Mutating a nanobody against a Faecalibacillus alpha-glucosidase C-terminal domain-containing protein

Target sequence: MTLGKYELIMKDDENIYAYKRLYKDEEMIVYCNFSNQEVSYDASILKNEKILIQNYEKHQKGTLKPYESIVFYQKSRA

Starting nanobody, numbered sequentially along the chain: QVQLQESGGGLVQPGGSLRLSCAASGSISSFPIFGWYRQDPGKGRELVALIIIANFTDYAGSVKGRFTISRDNAKNTVYLEMSSLKPEDTAVYYCNALRRKGRRGREEFWGQGTQVTVSS

The predicted pose of the binder on its target:
Amino acid sequence: MTLGKYELIMKDDENIYAYKRLYKDEEMIVYCNFSNQEVSYDASILKNEKILIQNYEKHQKGTLKPYESIVFYQKSRA
Amino acid sequence: QVQLQESGGGLVQPGGSLRLSCAASGSISSFPIFGWYRQDPGKGRELVALIIIANFTDYAGSVKGRFTISRDNAKNTVYLEMSSLKPEDTAVYYCNALRRKGRRGREEFWGQGTQVTVSS
């Protein structure tokens, strides 16, 4: 079975490893802060997202706590 | 500074299994991100599997359900368990590790690769 394309995003960011998976009208978006500092990410690509996986109990949109990993799912508009 | 060495590749029949190992020359507990990539001749490396902070794992669609990535910090080793192997899984497999360098910056390390060949 073939699932969505892998696309690395924020490739030059010093603190964040991020990528997305695209399949038809569905997106999975992964953010990982591998630093010991709170960092910001551009949340404008998140339109109708759900959180699938997170390692903190709560997530503040646009912000990643130290070592926070979070996986979003959303439908993109055609 | 840290060196990664893959092993466990070889020739196997379709439907067979292999376990790849990625041994690190130092502690892997400081690495939040490990990956396995593979490369066909003349192409770029493609993601096969990732293991990230909090043991989140993700897989290329073509291997999901057949491959499993894991890590053993005590042995400083990352594994790729491959089952139900197909001829299209034939490739050189590379281990990749990513961590923070100092206060700002990141380090990425690659192994030298191990050949997996699936053929009758």

Nothing here is measured: every structure and every effect on binding is a model's prediction.

Design 1 makes P32I in CDR1 and I53N and A54N in CDR2, and scores far above the starting nanobody. I32 keeps the proline's contact with target F34. N53 trades nonpolar contacts with target C32 and Y67 for a hydrogen bond to target S69, while N54 gives up the alanine's contact with target N55. CDR3 also changes its grip: binder R100 reaches Y67, and the backbones of G102 and R103 bond to target N36 and S35, although R100 and R106 lose hydrogen bonds to target N15 and K11. A polar group may suit the spot beside S69, but no single mutation can take the credit. This design becomes the reference.

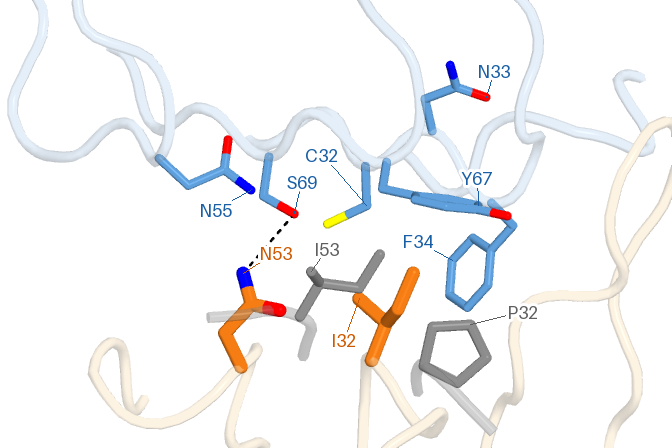
I53N and P32I near target C32, F34, Y67 and S69, with old side chains gray, new ones orange and target residues blue. In every panel, a dashed line is a polar contact in that particular model; the description keeps to bonds found in a majority of the models.

Design 2 carries R103G in CDR3, and predicted affinity rises. The arginine bonded to target S35 through its backbone, whereas the glycine makes a backbone-to-backbone hydrogen bond with target N36. Binder F56 also regains a contact with target V30 that design 1 had lost. Glycine allows backbone angles that other residues resist, which probably helps CDR3 lie against this target loop. Design 2 is now the reference.

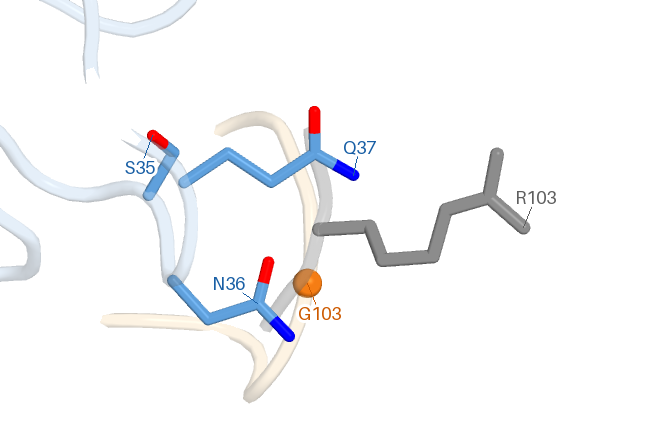
R103G beside target S35, N36 and Q37.

Design 3 combines F56L in CDR2 with R99E and G105N in CDR3. Predicted binding is much weaker, and the model cannot place the nanobody reliably. In the reference, F56 covers a hydrophobic patch of target M28, V30, I53 and V71, R99 only grazes target F34, and the G105 backbone bonds to target N15. Leucine may cover too little of the patch, though either CDR3 mutation could also be responsible.

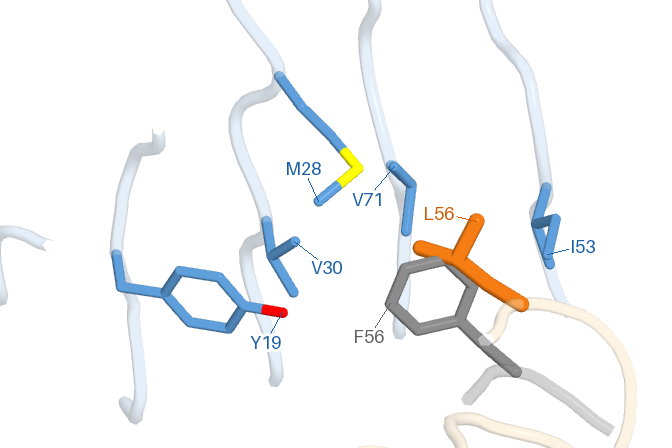
F56L with target Y19, M28, V30, I53 and V71.

Design 4, with L50F in CDR2 and R104S in CDR3, scores far below the reference and has no dependable binding mode. L50 rested against target Y19, where a phenyl ring may be too bulky. R104 formed a salt bridge with target E14, which serine cannot reproduce.

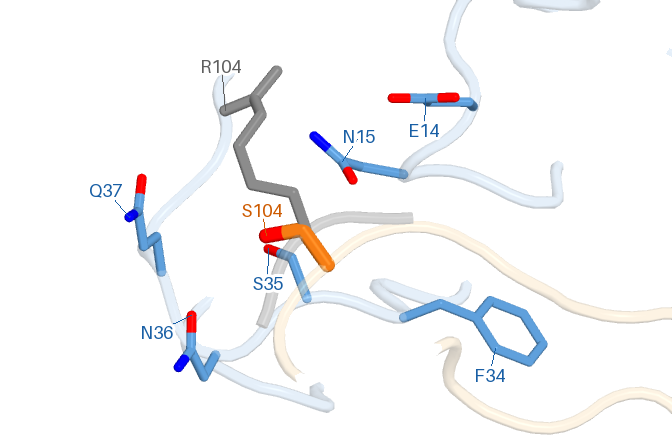
R104S beside the target loops bearing E14, N15 and F34 to Q37.

Design 5 brings together N53I, F56Y and L98V, and predicted affinity falls sharply, leaving the complex uncertain. Restoring isoleucine removes the side chain that bonded to target S69, and tyrosine brings a hydroxyl toward the hydrophobic patch. In CDR3, valine may be too short to reach target Y17 and F34 as L98 did.

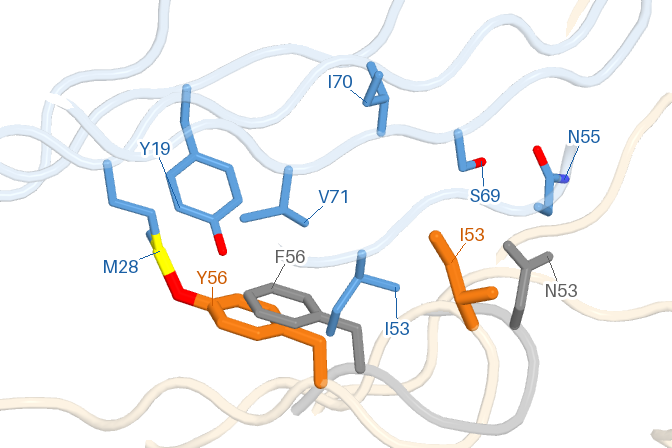
F56Y and N53I near target M28, I53, S69 and V71.

With Y59D in CDR2 and G105V and R106S in CDR3, design 6 has much weaker predicted binding. Its placement is unreliable, so only the old contacts offer clues. Y59 and G105 bonded through their backbones to target R21 and N15. R106 lay against target F34 and hydrogen-bonded to the backbone of target D13, E14 and I16, a job for which serine is probably too short.

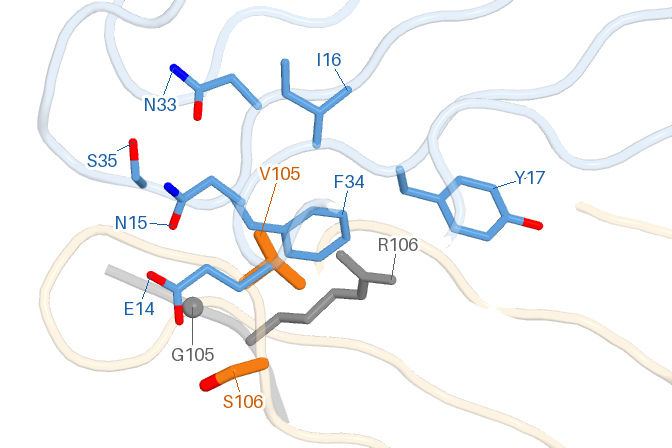
R106S and G105V laid onto the reference pose, near target E14, N15, I16 and F34.

Design 7 introduces G103A and G105L, and the modelled interface deteriorates badly. The bonds these glycines made to target N36 and N15 disappear: A103 holds no lasting contact, and L105 leans on target E14. Binder G102 also loses its bond to N36, and R104 its salt bridge with E14. This suggests that CDR3 needs at least one of the two glycines to hold its shape.

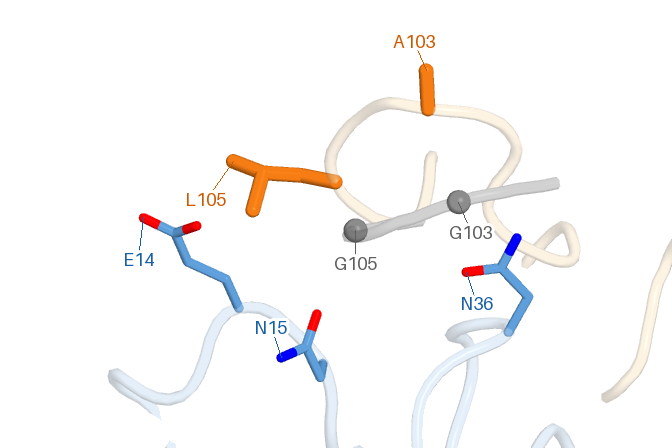
G103A and G105L with target E14, N15 and N36.

Design 8 pairs I52V in CDR2 with R104G and scores far below the reference. Valine, one carbon shorter, only brushes target C32, against which isoleucine sat firmly. G104 cannot form the salt bridge to target E14, and binder G102 and G103 lose their bonds to target N36. Looser packing and a less anchored CDR3 could both contribute.

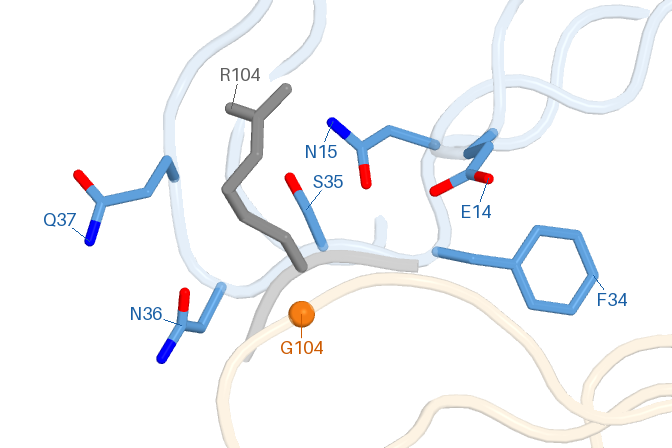
R104G near target E14, N15, S35 and N36.

In design 9, I33T in CDR1 accompanies G105P. Predicted affinity falls steeply, and no trustworthy complex emerges. I33 nestled among target Y17, C32 and F34, a largely nonpolar site that probably suits the smaller, polar threonine less. Proline restricts the backbone and lacks an amide hydrogen, so it may disrupt the bond from position 105 to target N15.

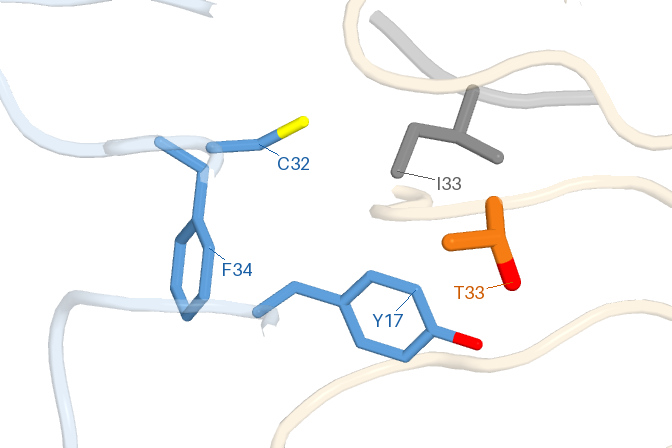
I33T among target Y17, C32 and F34.

Design 10 carries D58E in CDR2 along with R100V and G105T. Predicted binding is far weaker, with the nanobody's position unresolved. D58 hydrogen-bonded to target Y19 and formed a salt bridge with target R21. Glutamate keeps the charge, but its extra length may spoil that geometry. The other mutations put branched side chains where R100 met target F34 and Y67 and where G105 bonded to target N15.

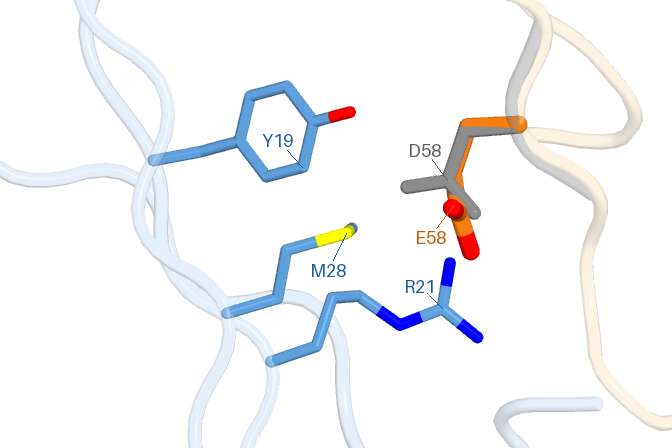
D58E laid onto the reference pose, with target Y19, R21 and M28.

Design 11 combines L50F and F56L, and it too scores far below the reference, without a convincing docked position. Bulk is added against target Y19 and removed from the patch around target V71. CDR3 is unmutated here, so these CDR2 changes together are enough to upset the prediction.

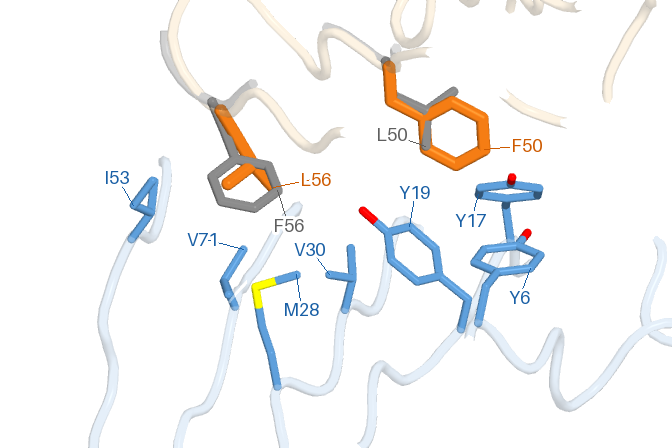
F56L and L50F near target Y19, M28, V30, I53 and V71.

For design 12, with F56H and G103L, predicted affinity falls a long way and the binding mode is in doubt. Histidine keeps a ring but is smaller and more polar, probably a poor match for the target's hydrophobic patch. Leucine at 103 may hinder the backbone bond to target N36, consistent with the benefit of glycine in design 2.

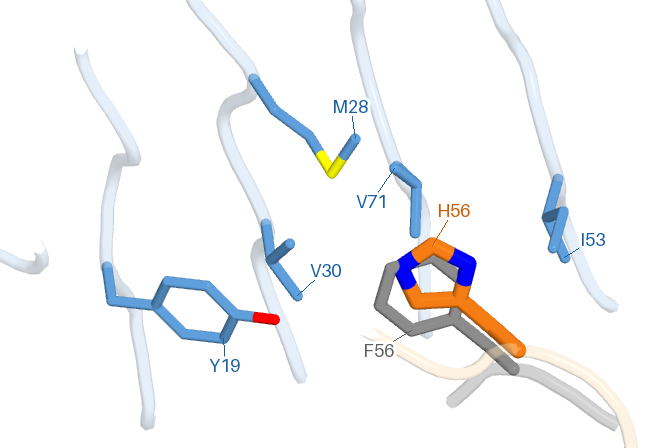
F56H with target Y19, M28, V30, I53 and V71.

Design 13 makes N53L, R100L and R106D. Predicted binding is much weaker, and the model settles on no reliable arrangement. Leucine cannot reproduce the N53 side-chain bond to target S69, and the effect of replacing R100 beside target F34 and Y67 is unclear. Aspartate at 106 cannot donate hydrogen bonds to the target backbone as arginine did, and may be repelled by target D13 and E14.

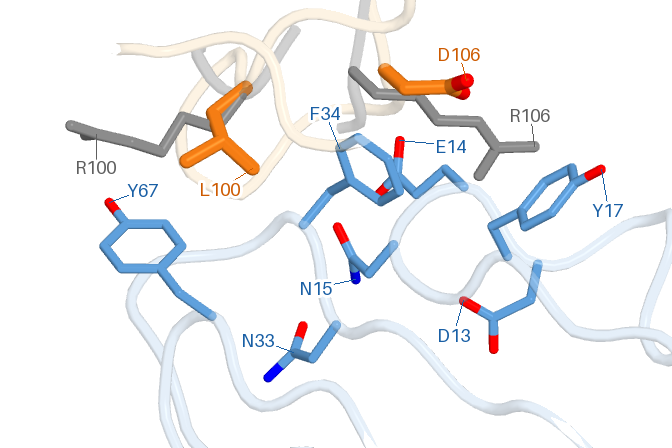
R106D and R100L laid onto the reference pose, near target D13, E14, F34 and Y67.

Design 14 introduces R100P and R106K, and the modelled interface improves. P100 keeps the contacts with target F34 and Y67, so they evidently need no positive charge. K106 still bonds to the backbone of target D13 and I16, though no longer E14, and now lies along target N15 and I16 as well as F34. Binder G102 loses its bond to target N36. Proline may stiffen CDR3 usefully and lysine may fit more snugly, but their effects cannot be separated. Both carry forward in the new reference.

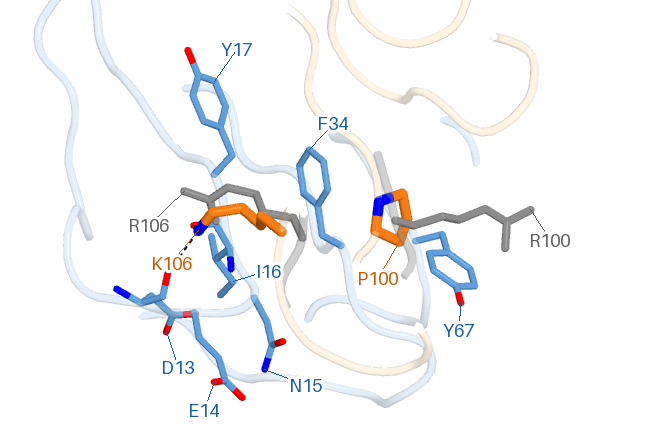
R106K and R100P near target D13, N15, I16, F34 and Y67.

Design 15, with Y59R and P100Y, scores far below this reference. R59 retains the backbone bond to target R21, and Y100 still meets target F34 and Y67, so the contacts do not explain the drop. Lost loop rigidity or a positive charge near R21 are possibilities.

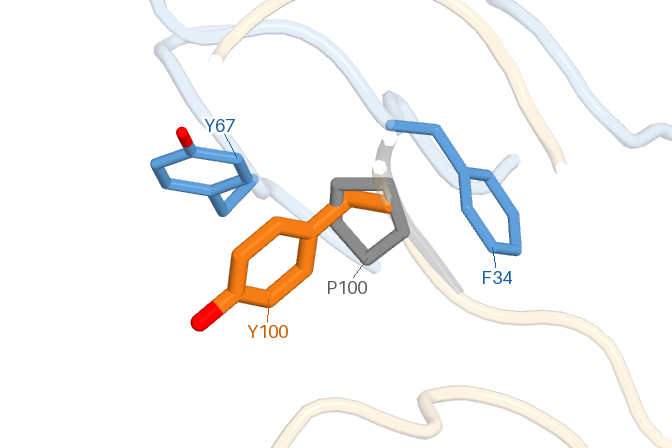
P100Y with target F34 and Y67.

Design 16 makes L98M, and predicted affinity is essentially unchanged. Leucine touches target F34 in the current reference, and methionine reaches target Y17 as well. Either hydrophobic side chain seems to serve beside these rings, and the reference keeps L98.

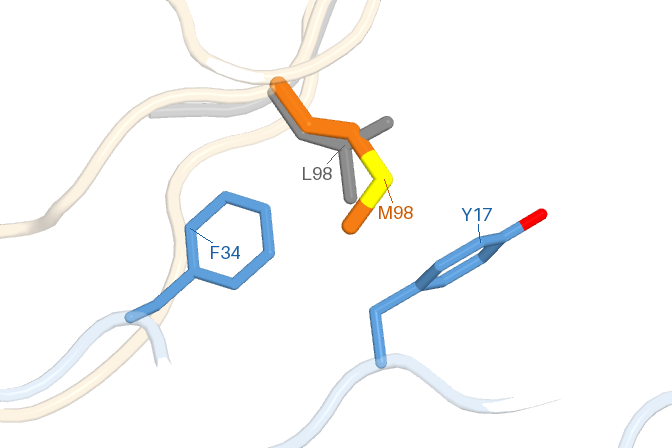
L98M with target Y17 and F34.

Design 17 combines L50P, F56L and R104Q, and the modelled interface deteriorates greatly. P50 touches target Y6 as well as Y19, and binder D58 and Y59 gain backbone bonds to Y6, suggesting that CDR2 has shifted. L56 keeps target I53 and V71 but loses M28. Position 104 only skims the target, as it already does in this reference. Poorer coverage of the hydrophobic patch or distortion by proline may outweigh the added contacts.

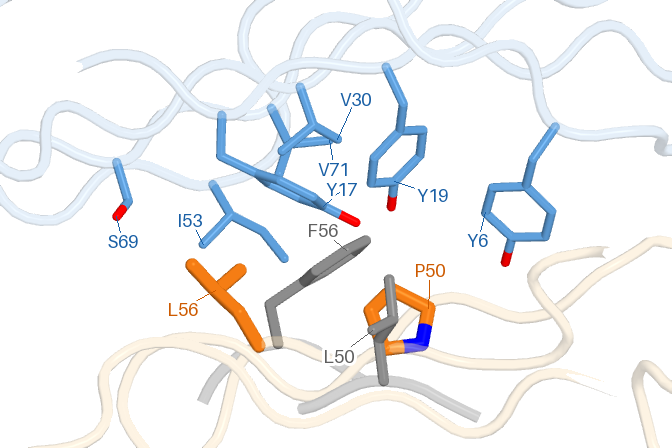
F56L and L50P near target Y6, Y19, I53 and V71.

Design 18 carries I52V and D58F, and predicted binding is much weaker. As in design 8, valine has only a marginal hold on target C32. F58 lies against target Y19 and R21 but cannot make the aspartate's hydrogen bond or salt bridge, so nonpolar contact appears to be a poor substitute here.

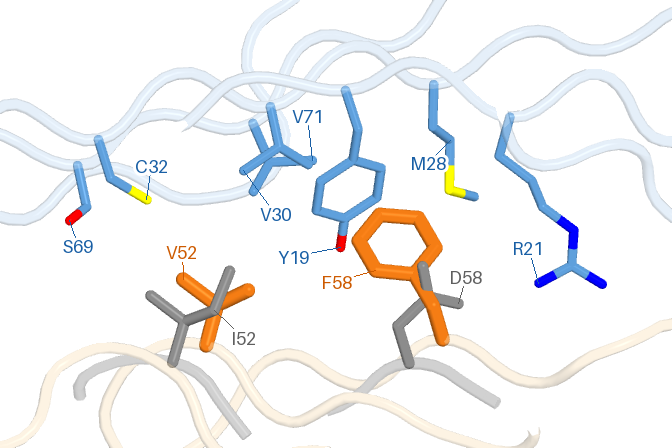
D58F and I52V near target Y19, R21, C32 and S69.

Design 14 is the best overall, with P32I, I53N, A54N, R100P, R103G and R106K. It scores far above the starting nanobody, and its interface is predicted with confidence.

Final sequence: QVQLQESGGGLVQPGGSLRLSCAASGSISSFIIFGWYRQDPGKGRELVALIINNNFTDYAGSVKGRFTISRDNAKNTVYLEMSSLKPEDTAVYYCNALRPKGGRGKEEFWGQGTQVTVSS

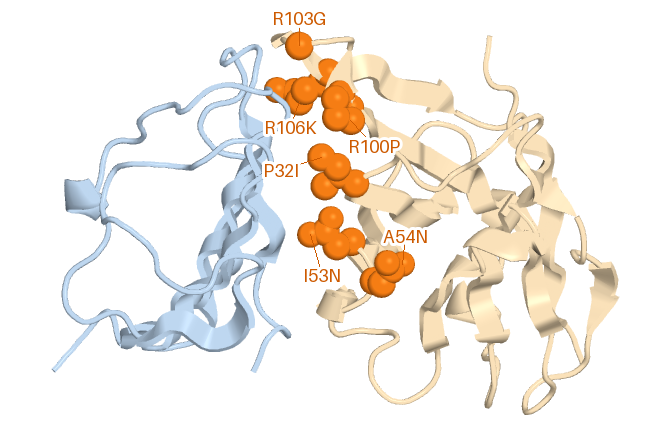
The final complex, with the target pale blue, the nanobody pale orange and side chains that differ from the start as orange spheres.

The predictions favor a binder that covers the target's strands with closely fitted hydrophobic side chains: F56 over target M28, I53 and V71, L50 against target Y19, and I52 against target C32. Target F34 is a second hub, surrounded by binder I32, I33, P100, K106 and either leucine or methionine at 98. Among polar contacts, they favor the short acidic D58 for target Y19 and R21, N53 for target S69, and a long, positive side chain at 106 for the backbone of target D13 and I16. Glycines at binder 103 and 105 appear to let the CDR3 backbone bond to target N36 and N15.

The predictions argue against smaller or more polar residues at binder 33, 52 and 56, a ring at 50, replacing D58 or R104, side chains at 103 and 105, and short or acidic residues at 106. Most of these warnings come from combined mutations, so each is tentative. Only R103G and L98M are tested alone, and the latter shows that an extra contact need not strengthen predicted binding.